Scientist: The target is the DUF7683 domain-containing protein from a Pyrinomonadaceae bacterium: MSNSQITETISATPGVALVERVMTVFDNETERLVTEYPLDSFDLKDFKHQFAVTDDDDPLMYNVYPVAPKDGGFVSKYLNGEVVFDFDKNAYFIECYDAG

The starting minibinder is: SSFRRAVENPALLEEAIGLYREAYRIARDSGQLSLYLKIKANYNRLLRGIPKPEEALELLERLRERVSPEDRERLEEIIRRVEELRRAQ

Colleague: All structures and binding effects here are predicted, not measured.

Scientist: Binder Y36 rests against target F26 and E95 and hydrogen-bonds to E95. Would you expect Y36L to destabilise the complex?

Colleague: Yes, it is likely destabilised severely, so the parent sequence stays. No reliable binding pose emerges. Leucine has neither the ring nor the hydroxyl, and this partly oily, partly acidic patch may need both.

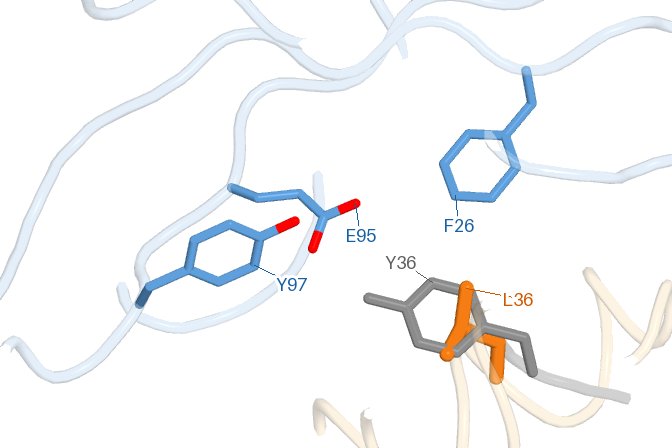
Y36L beside target F26, E95 and Y97, with the old side chain gray, the new one orange and target residues blue. In every panel, a dashed line is a polar contact in that particular model; some don't hold up in repeat predictions, and the text doesn't count them.

Scientist: Binder Q32 grazes target E31, and binder R48 hydrogen-bonds to the backbone of target D57. Does Q32M+R48D improve binding, or is it a liability?

Colleague: It's a predicted liability, and is dropped. M32 still only grazes the target, D48 finds no lasting partner, and binder R21 stops packing on target D98. Aspartate may be repelled by the acidic target loop, though neither edit is tested alone.

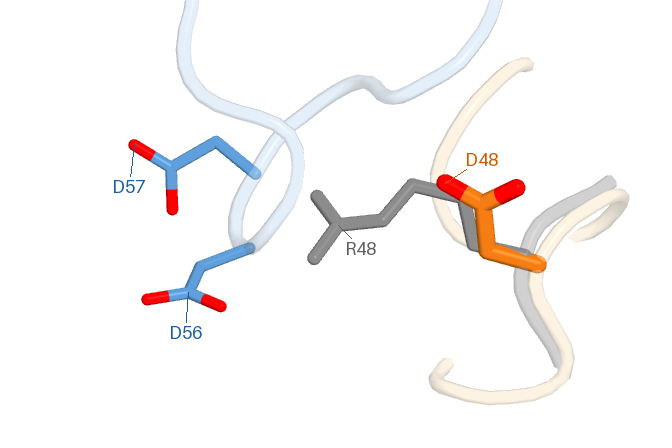
R48D with target D56 and D57.

Scientist: Binder G31, in a loop, brushes target T30, E31 and R32. What happens to binding if we go with G31L?

Colleague: Predicted binding gets much weaker, so glycine stays. The binder can't be placed with confidence. The turn may need glycine's backbone freedom, or lack room for a side chain.

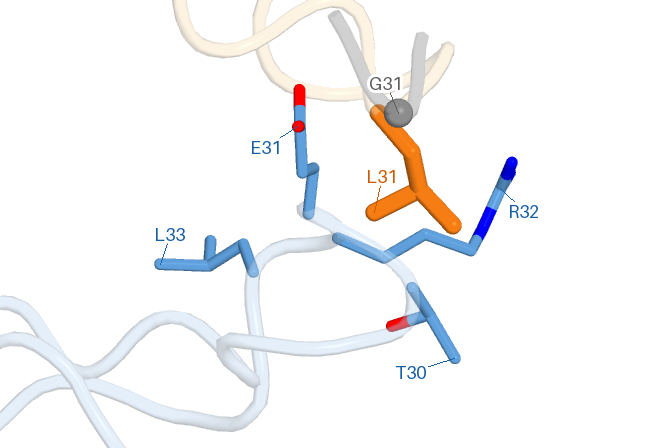
G31L laid onto the parent's pose, with target T30, E31, R32 and L33.

Scientist: Binder R28 touches target F26 and L33 and hydrogen-bonds to Y97. Binder K40 touches target V64, forms a salt bridge with E95 and bonds to the C96 backbone. Gain, loss or no change from R28A+K40R?

Colleague: No real change is predicted, and the pair isn't adopted. In a shifted pose, A28 keeps the packing and makes a backbone-to-backbone bond with target L33, while R40 keeps lysine's contacts and adds target Y97. Binder Y36 also gains a bond to Y97, though binder R21 and L33 each give up some contact. The gains and losses may cancel.

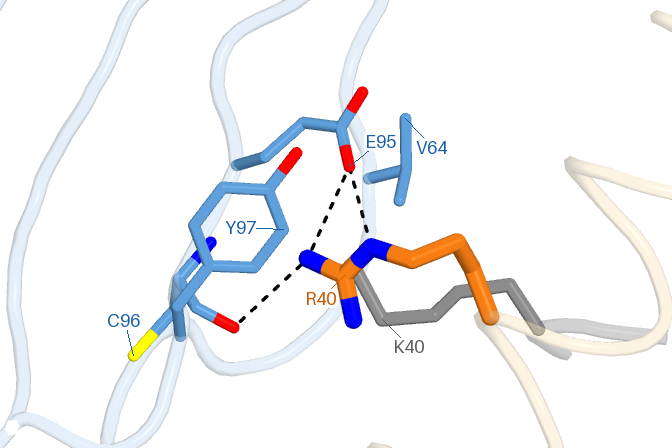
K40R with target V64, E95, C96 and Y97.

Scientist: Binder L37 sits against target V64 and F93, and binder Y43 hydrogen-bonds to target D98. If L37F+Y43M were adopted, would it be worth keeping?

Colleague: No, predicted binding declines sharply, leaving no dependable pose. Phenylalanine may crowd leucine's space, and methionine can't replace tyrosine's hydroxyl. Either edit could be responsible.

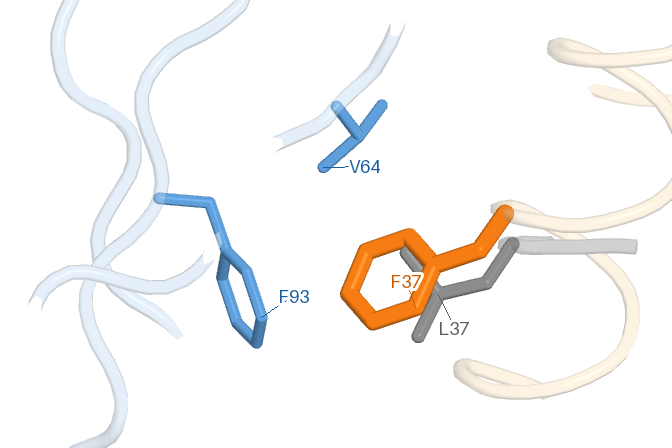
L37F with target V64 and F93.

Scientist: Binder R21, on helix 2, lies against target D98 and forms a salt bridge with it. Would you expect R21T to destabilise the complex?

Colleague: No, stability likely stays about the same, and the parent sequence stands. T21 hardly reaches target D98, which suggests the salt bridge adds little, as is common when water competes for the charges.

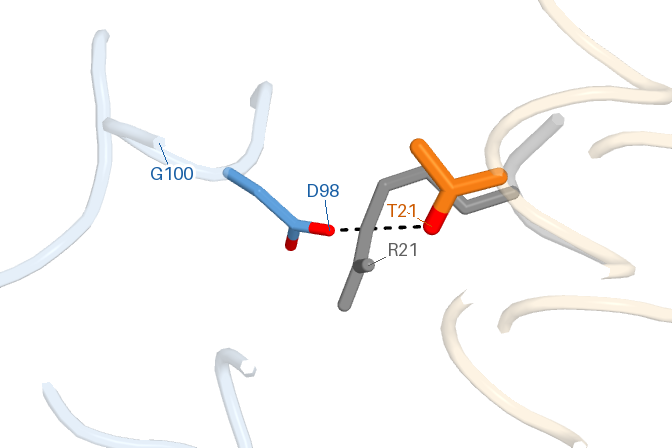
R21T with target D98 and G100.

Scientist: On the same helix, binder Y24 packs against target Y97. Does Y24L improve binding, or is it a liability?

Colleague: It's a serious liability in the prediction, so tyrosine stays. L24 holds no steady contact and the pose moves, costing binder R21 its packing and binder L33 its backbone bond. Leucine probably lacks the reach and flat face to meet the target's ring.

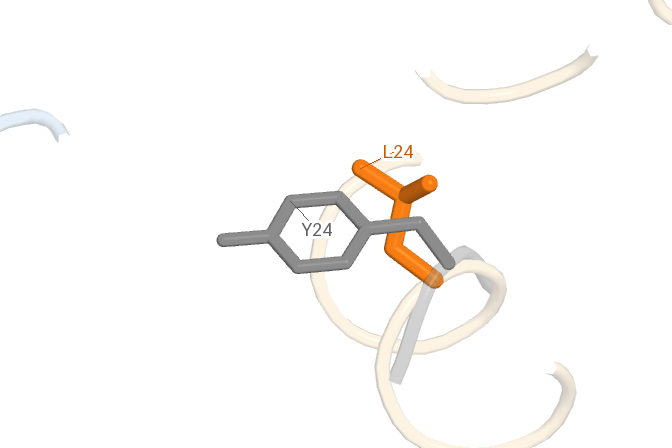
Y24L with the old binder laid onto the new pose, and no target residue near enough to draw.

Scientist: What happens to binding if we go with Y43A, at the binder tyrosine that bonds to target D98?

Colleague: Binding is expected to weaken, so the edit is dropped. A43 loses touch with the target and the binder shifts. Its N44 now packs against target Y62 and its R48 bonds to the target D56 backbone, but its L33 loses the bond to target E31. The new contacts apparently don't make up for tyrosine.

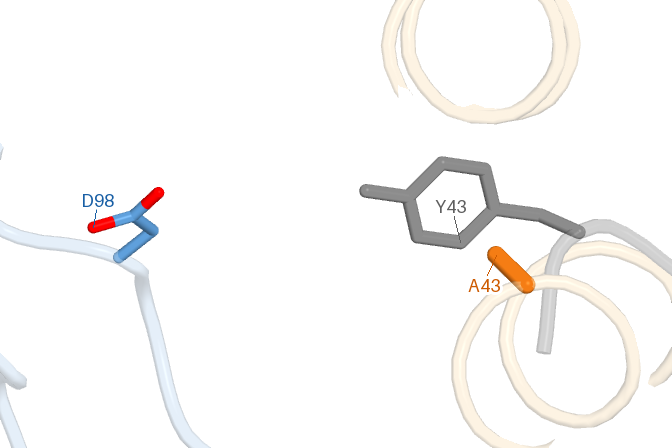
Y43A with target D98.

Scientist: Binder L33 nestles against target F26, E31 and F93, with a backbone bond to E31. Further along helix 3, binder L47 skims target Y62. Gain, loss or no change from L33F+L47F?

Colleague: A large predicted loss, so both leucines stay. No convincing pose is found. A rigid ring may not fit at position 33, but I can't separate that from the effect of L47F.

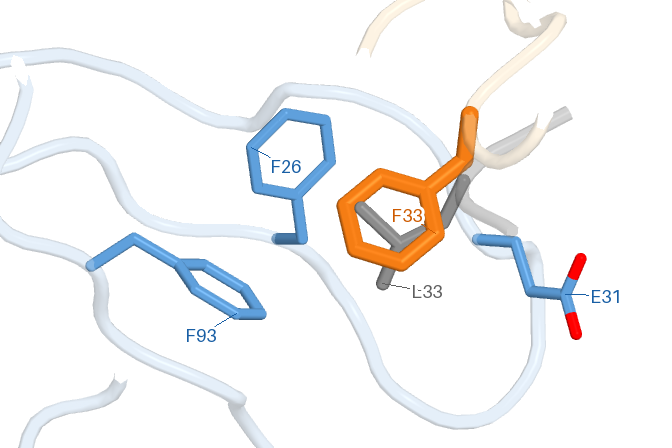
L33F with target F26, E31 and F93.

Scientist: Take that binder leucine alone, against target F26 and F93. If L33Q were adopted, would it be worth keeping?

Colleague: No, computed binding falls steeply, and the binder's placement becomes uncertain. Glutamine is about the same size, but burying its polar amide against aromatic rings is probably costly.

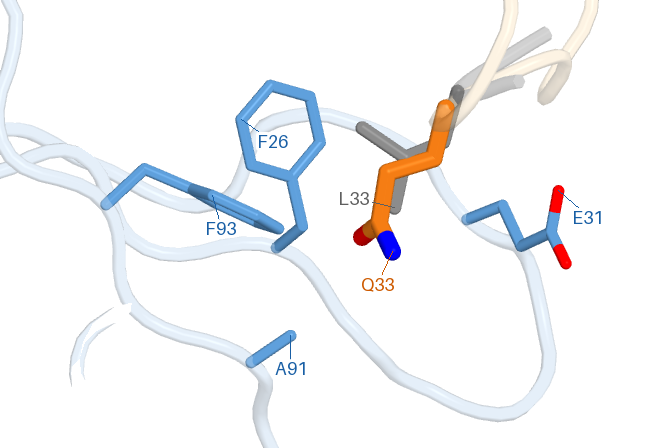
L33Q with target F26, E31, A91 and F93.

Scientist: Back to binder Y43, which bonds to target D98, and binder L47, which skims target Y62. Would you expect Y43H+L47Y to destabilise the complex?

Colleague: Yes, it is likely destabilised, so the parent sequence remains. Both new residues hydrogen-bond to target D98, and Y47 packs against it too. Meanwhile binder R21 loses its packing and binder L33 its backbone bond. The neutral R28A+K40R design loses those as well, so the contacts don't fully explain this decline.

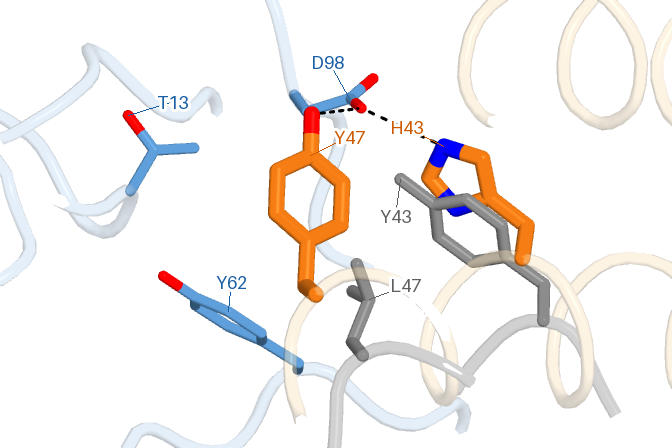
Y43H+L47Y with target T13, Y62 and D98.

Scientist: Binder N44 hydrogen-bonds to target N63 and the backbone of target Y62. Does N44Y improve binding, or is it a liability?

Colleague: It's a modelled liability, and isn't kept. Y44 packs against those residues and bonds to the target C96 backbone instead. The pose shifts, and binder R21 loses its packing. The small amide probably suits this polar loop better than a bulky ring.

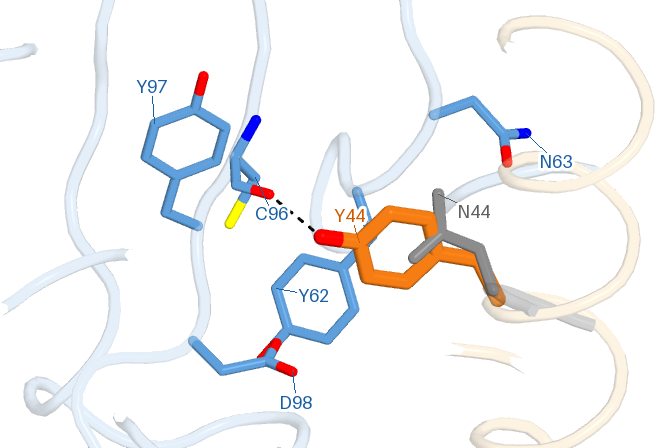
N44Y with the old binder laid onto the new pose, near target Y62, N63 and C96.

Scientist: Binder R21 pairs with target D98, and binder K40 with target E95 while also contacting V64 and C96. What happens to binding with R21Q+K40Y?

Colleague: It is predicted to get far weaker, so neither edit is kept. There is no trustworthy pose to inspect. Since R21T is tolerated, I suspect K40Y, which replaces the positive charge beside target E95 with a ring, but that edit isn't isolated.

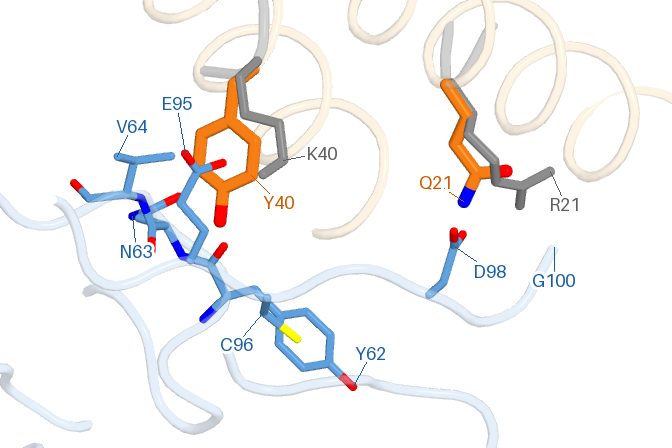
R21Q+K40Y laid onto the parent's pose, near target V64, E95, C96 and D98.

Scientist: Gain, loss or no change from L33W, where the binder's leucine meets target F26, E31 and F93?

Colleague: A heavy predicted loss, so leucine stays. No clear binding pose emerges. Tryptophan is hydrophobic but probably too large, which suggests shape matters here as well as oiliness.

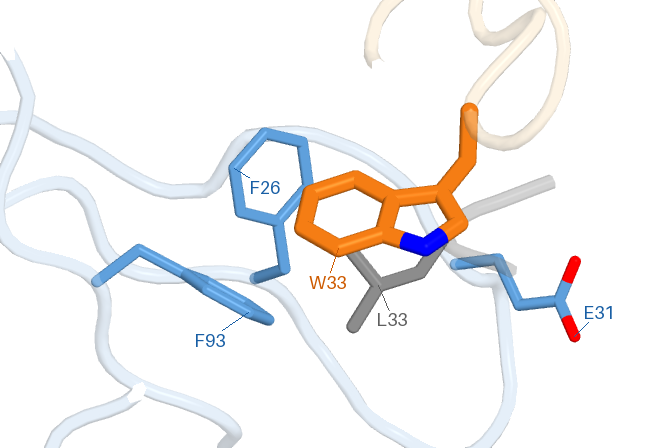
L33W with target F26, E31 and F93.

Scientist: L33G+P69D changes that same leucine along with binder P69, which sits in helix 5 without lasting target contact. Would it be worth keeping?

Colleague: No, modelled binding declines greatly, and the pose is unresolved. Glycine removes the side chain that meets the target's rings and may loosen the helix. That fits the other edits at position 33, although P69D could contribute.

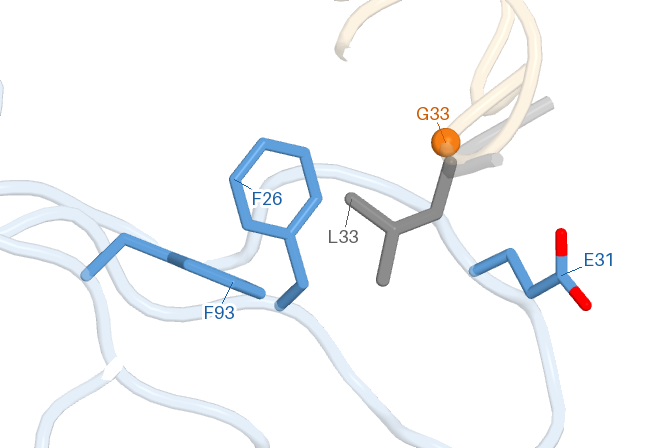
L33G laid onto the parent's pose, with target F26, E31 and F93.

Scientist: Binder R28 contacts target F26, L33 and Y97, and binder R48 bonds to the target D57 backbone. Would you expect R28Q+R48F to destabilise the complex?

Colleague: No, it is likely stabilised, and this design becomes the parent sequence. Q28 keeps arginine's contacts and adds a backbone-to-backbone bond with target L33. F48 leans on target Y62, and in the shifted pose binder R25 meets target Y97. A shorter residue at 28 may let the backbones approach, but A28 makes that bond too in a neutral design, so neither edit can take sole credit.

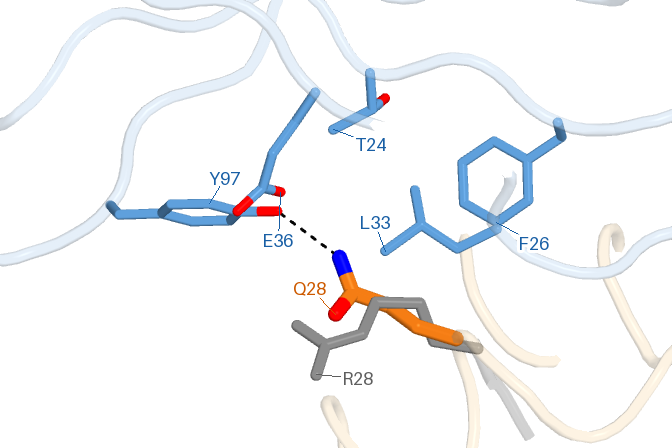
R28Q near target F26, L33, E36 and Y97.

Scientist: In this new parent sequence, what happens to binding if Y43K replaces the tyrosine bonded to target D98?

Colleague: Predicted binding gets much weaker, so tyrosine stays. The binder has no reliable placement. Lysine could in principle pair with aspartate, so the site seems to need tyrosine's ring and rigidly positioned hydroxyl more than an opposite charge.

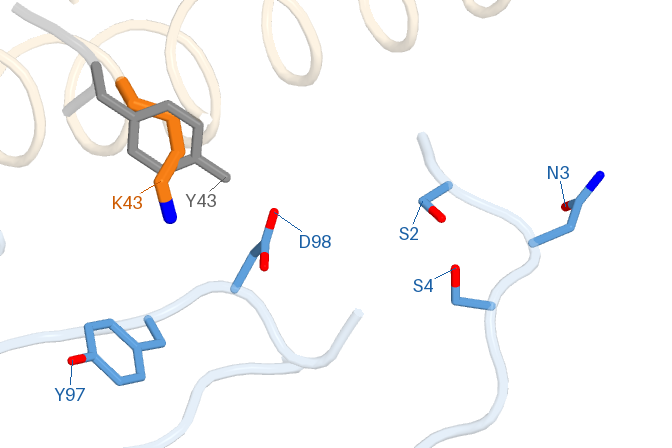
Y43K with target S2, N3, S4, Y97 and D98.

Scientist: Binder D29 now has both a backbone hydrogen bond and a salt bridge to target R32. Gain, loss or no change from D29E?

Colleague: Essentially no change is predicted, so aspartate stays. E29 keeps the backbone bond but loses the salt bridge, while the pose shifts and binder R25 gains a bond to target Y97. Either that compensates or the bridge matters little.

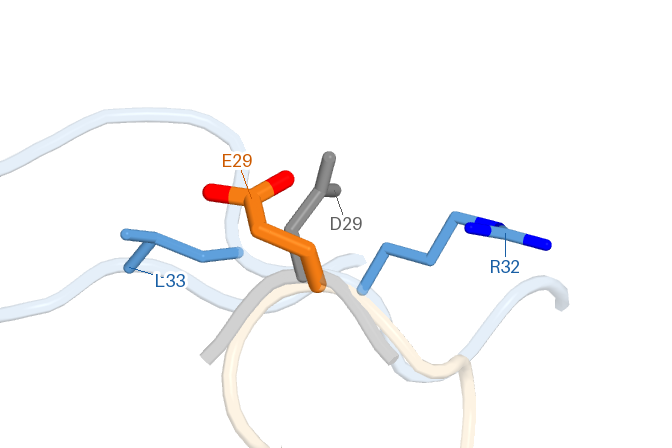
D29E with target R32 and L33.

Scientist: Binder F48 rests on target Y62. If F48K were adopted, would it be worth keeping?

Colleague: Yes, predicted binding improves, and it is carried forward. K48 still lies against target Y62, and adds a salt bridge to D58 and a hydrogen bond to N63. As the pose adjusts, binder I17 packs against target D98, binder Y43 bonds to that residue's backbone, and binder R25 bonds to target Y97. Lysine's carbon chain probably preserves the packing while its charged tip suits the acidic loop.

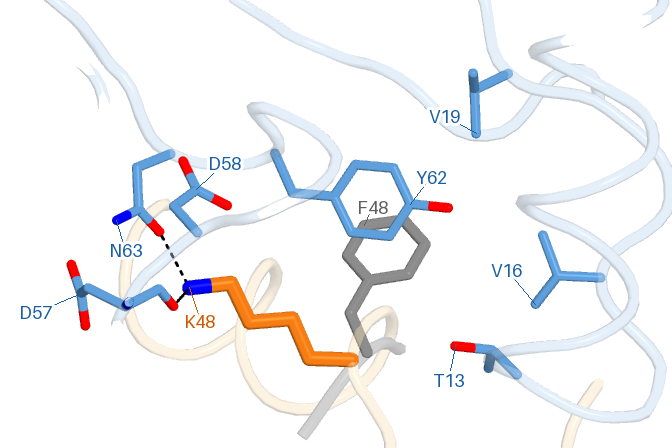
F48K near target D57, D58, Y62 and N63.

Scientist: Which design is best overall?

Colleague: The one carrying R28Q+R48K relative to the start, which it is predicted to outperform by a wide margin: SSFRRAVENPALLEEAIGLYREAYRIAQDSGQLSLYLKIKANYNRLLKGIPKPEEALELLERLRERVSPEDRERLEEIIRRVEELRRAQ

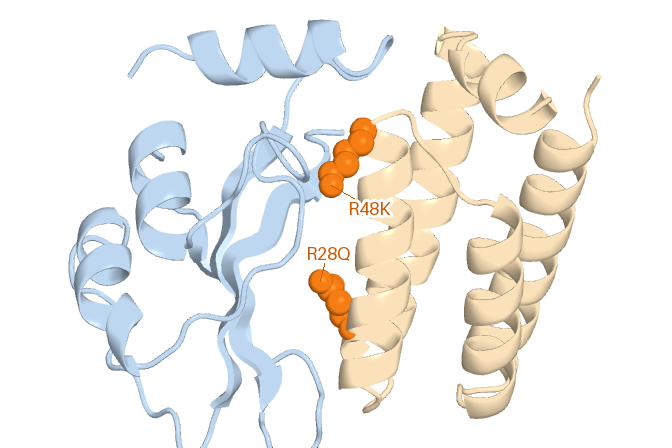
The whole final complex, with the target pale blue, the binder pale orange and side chains that differ from the start as orange spheres.

Scientist: So what does this target want from a binder?

Colleague: The predictions favor close-fitting cover for the aromatic residues on the target's strands. That means binder Y24 against target Y97, binder L33 against target F26 and F93, and binder Y36 spanning target F26 and E95, with glycine in the binder's loop at 31. Leucine at binder 37 is the safer choice too, though it is only changed in a pair.

Around that core, they favor tyrosine at binder 43 for target D98, asparagine at 44 for the target Y62 backbone, and lysine at 48 for target D58, Y62 and N63. Paired edits suggest keeping a positive charge at binder 40 for target E95, and glutamine at binder 28. The salt bridges from binder 21 and 29 look dispensable.

They disfavor shrinking the interface tyrosines, putting a ring at 44, or making 33 polar or bulky. Less certainly, they disfavor glycine at 33, a ring at 40 and an acid at 48.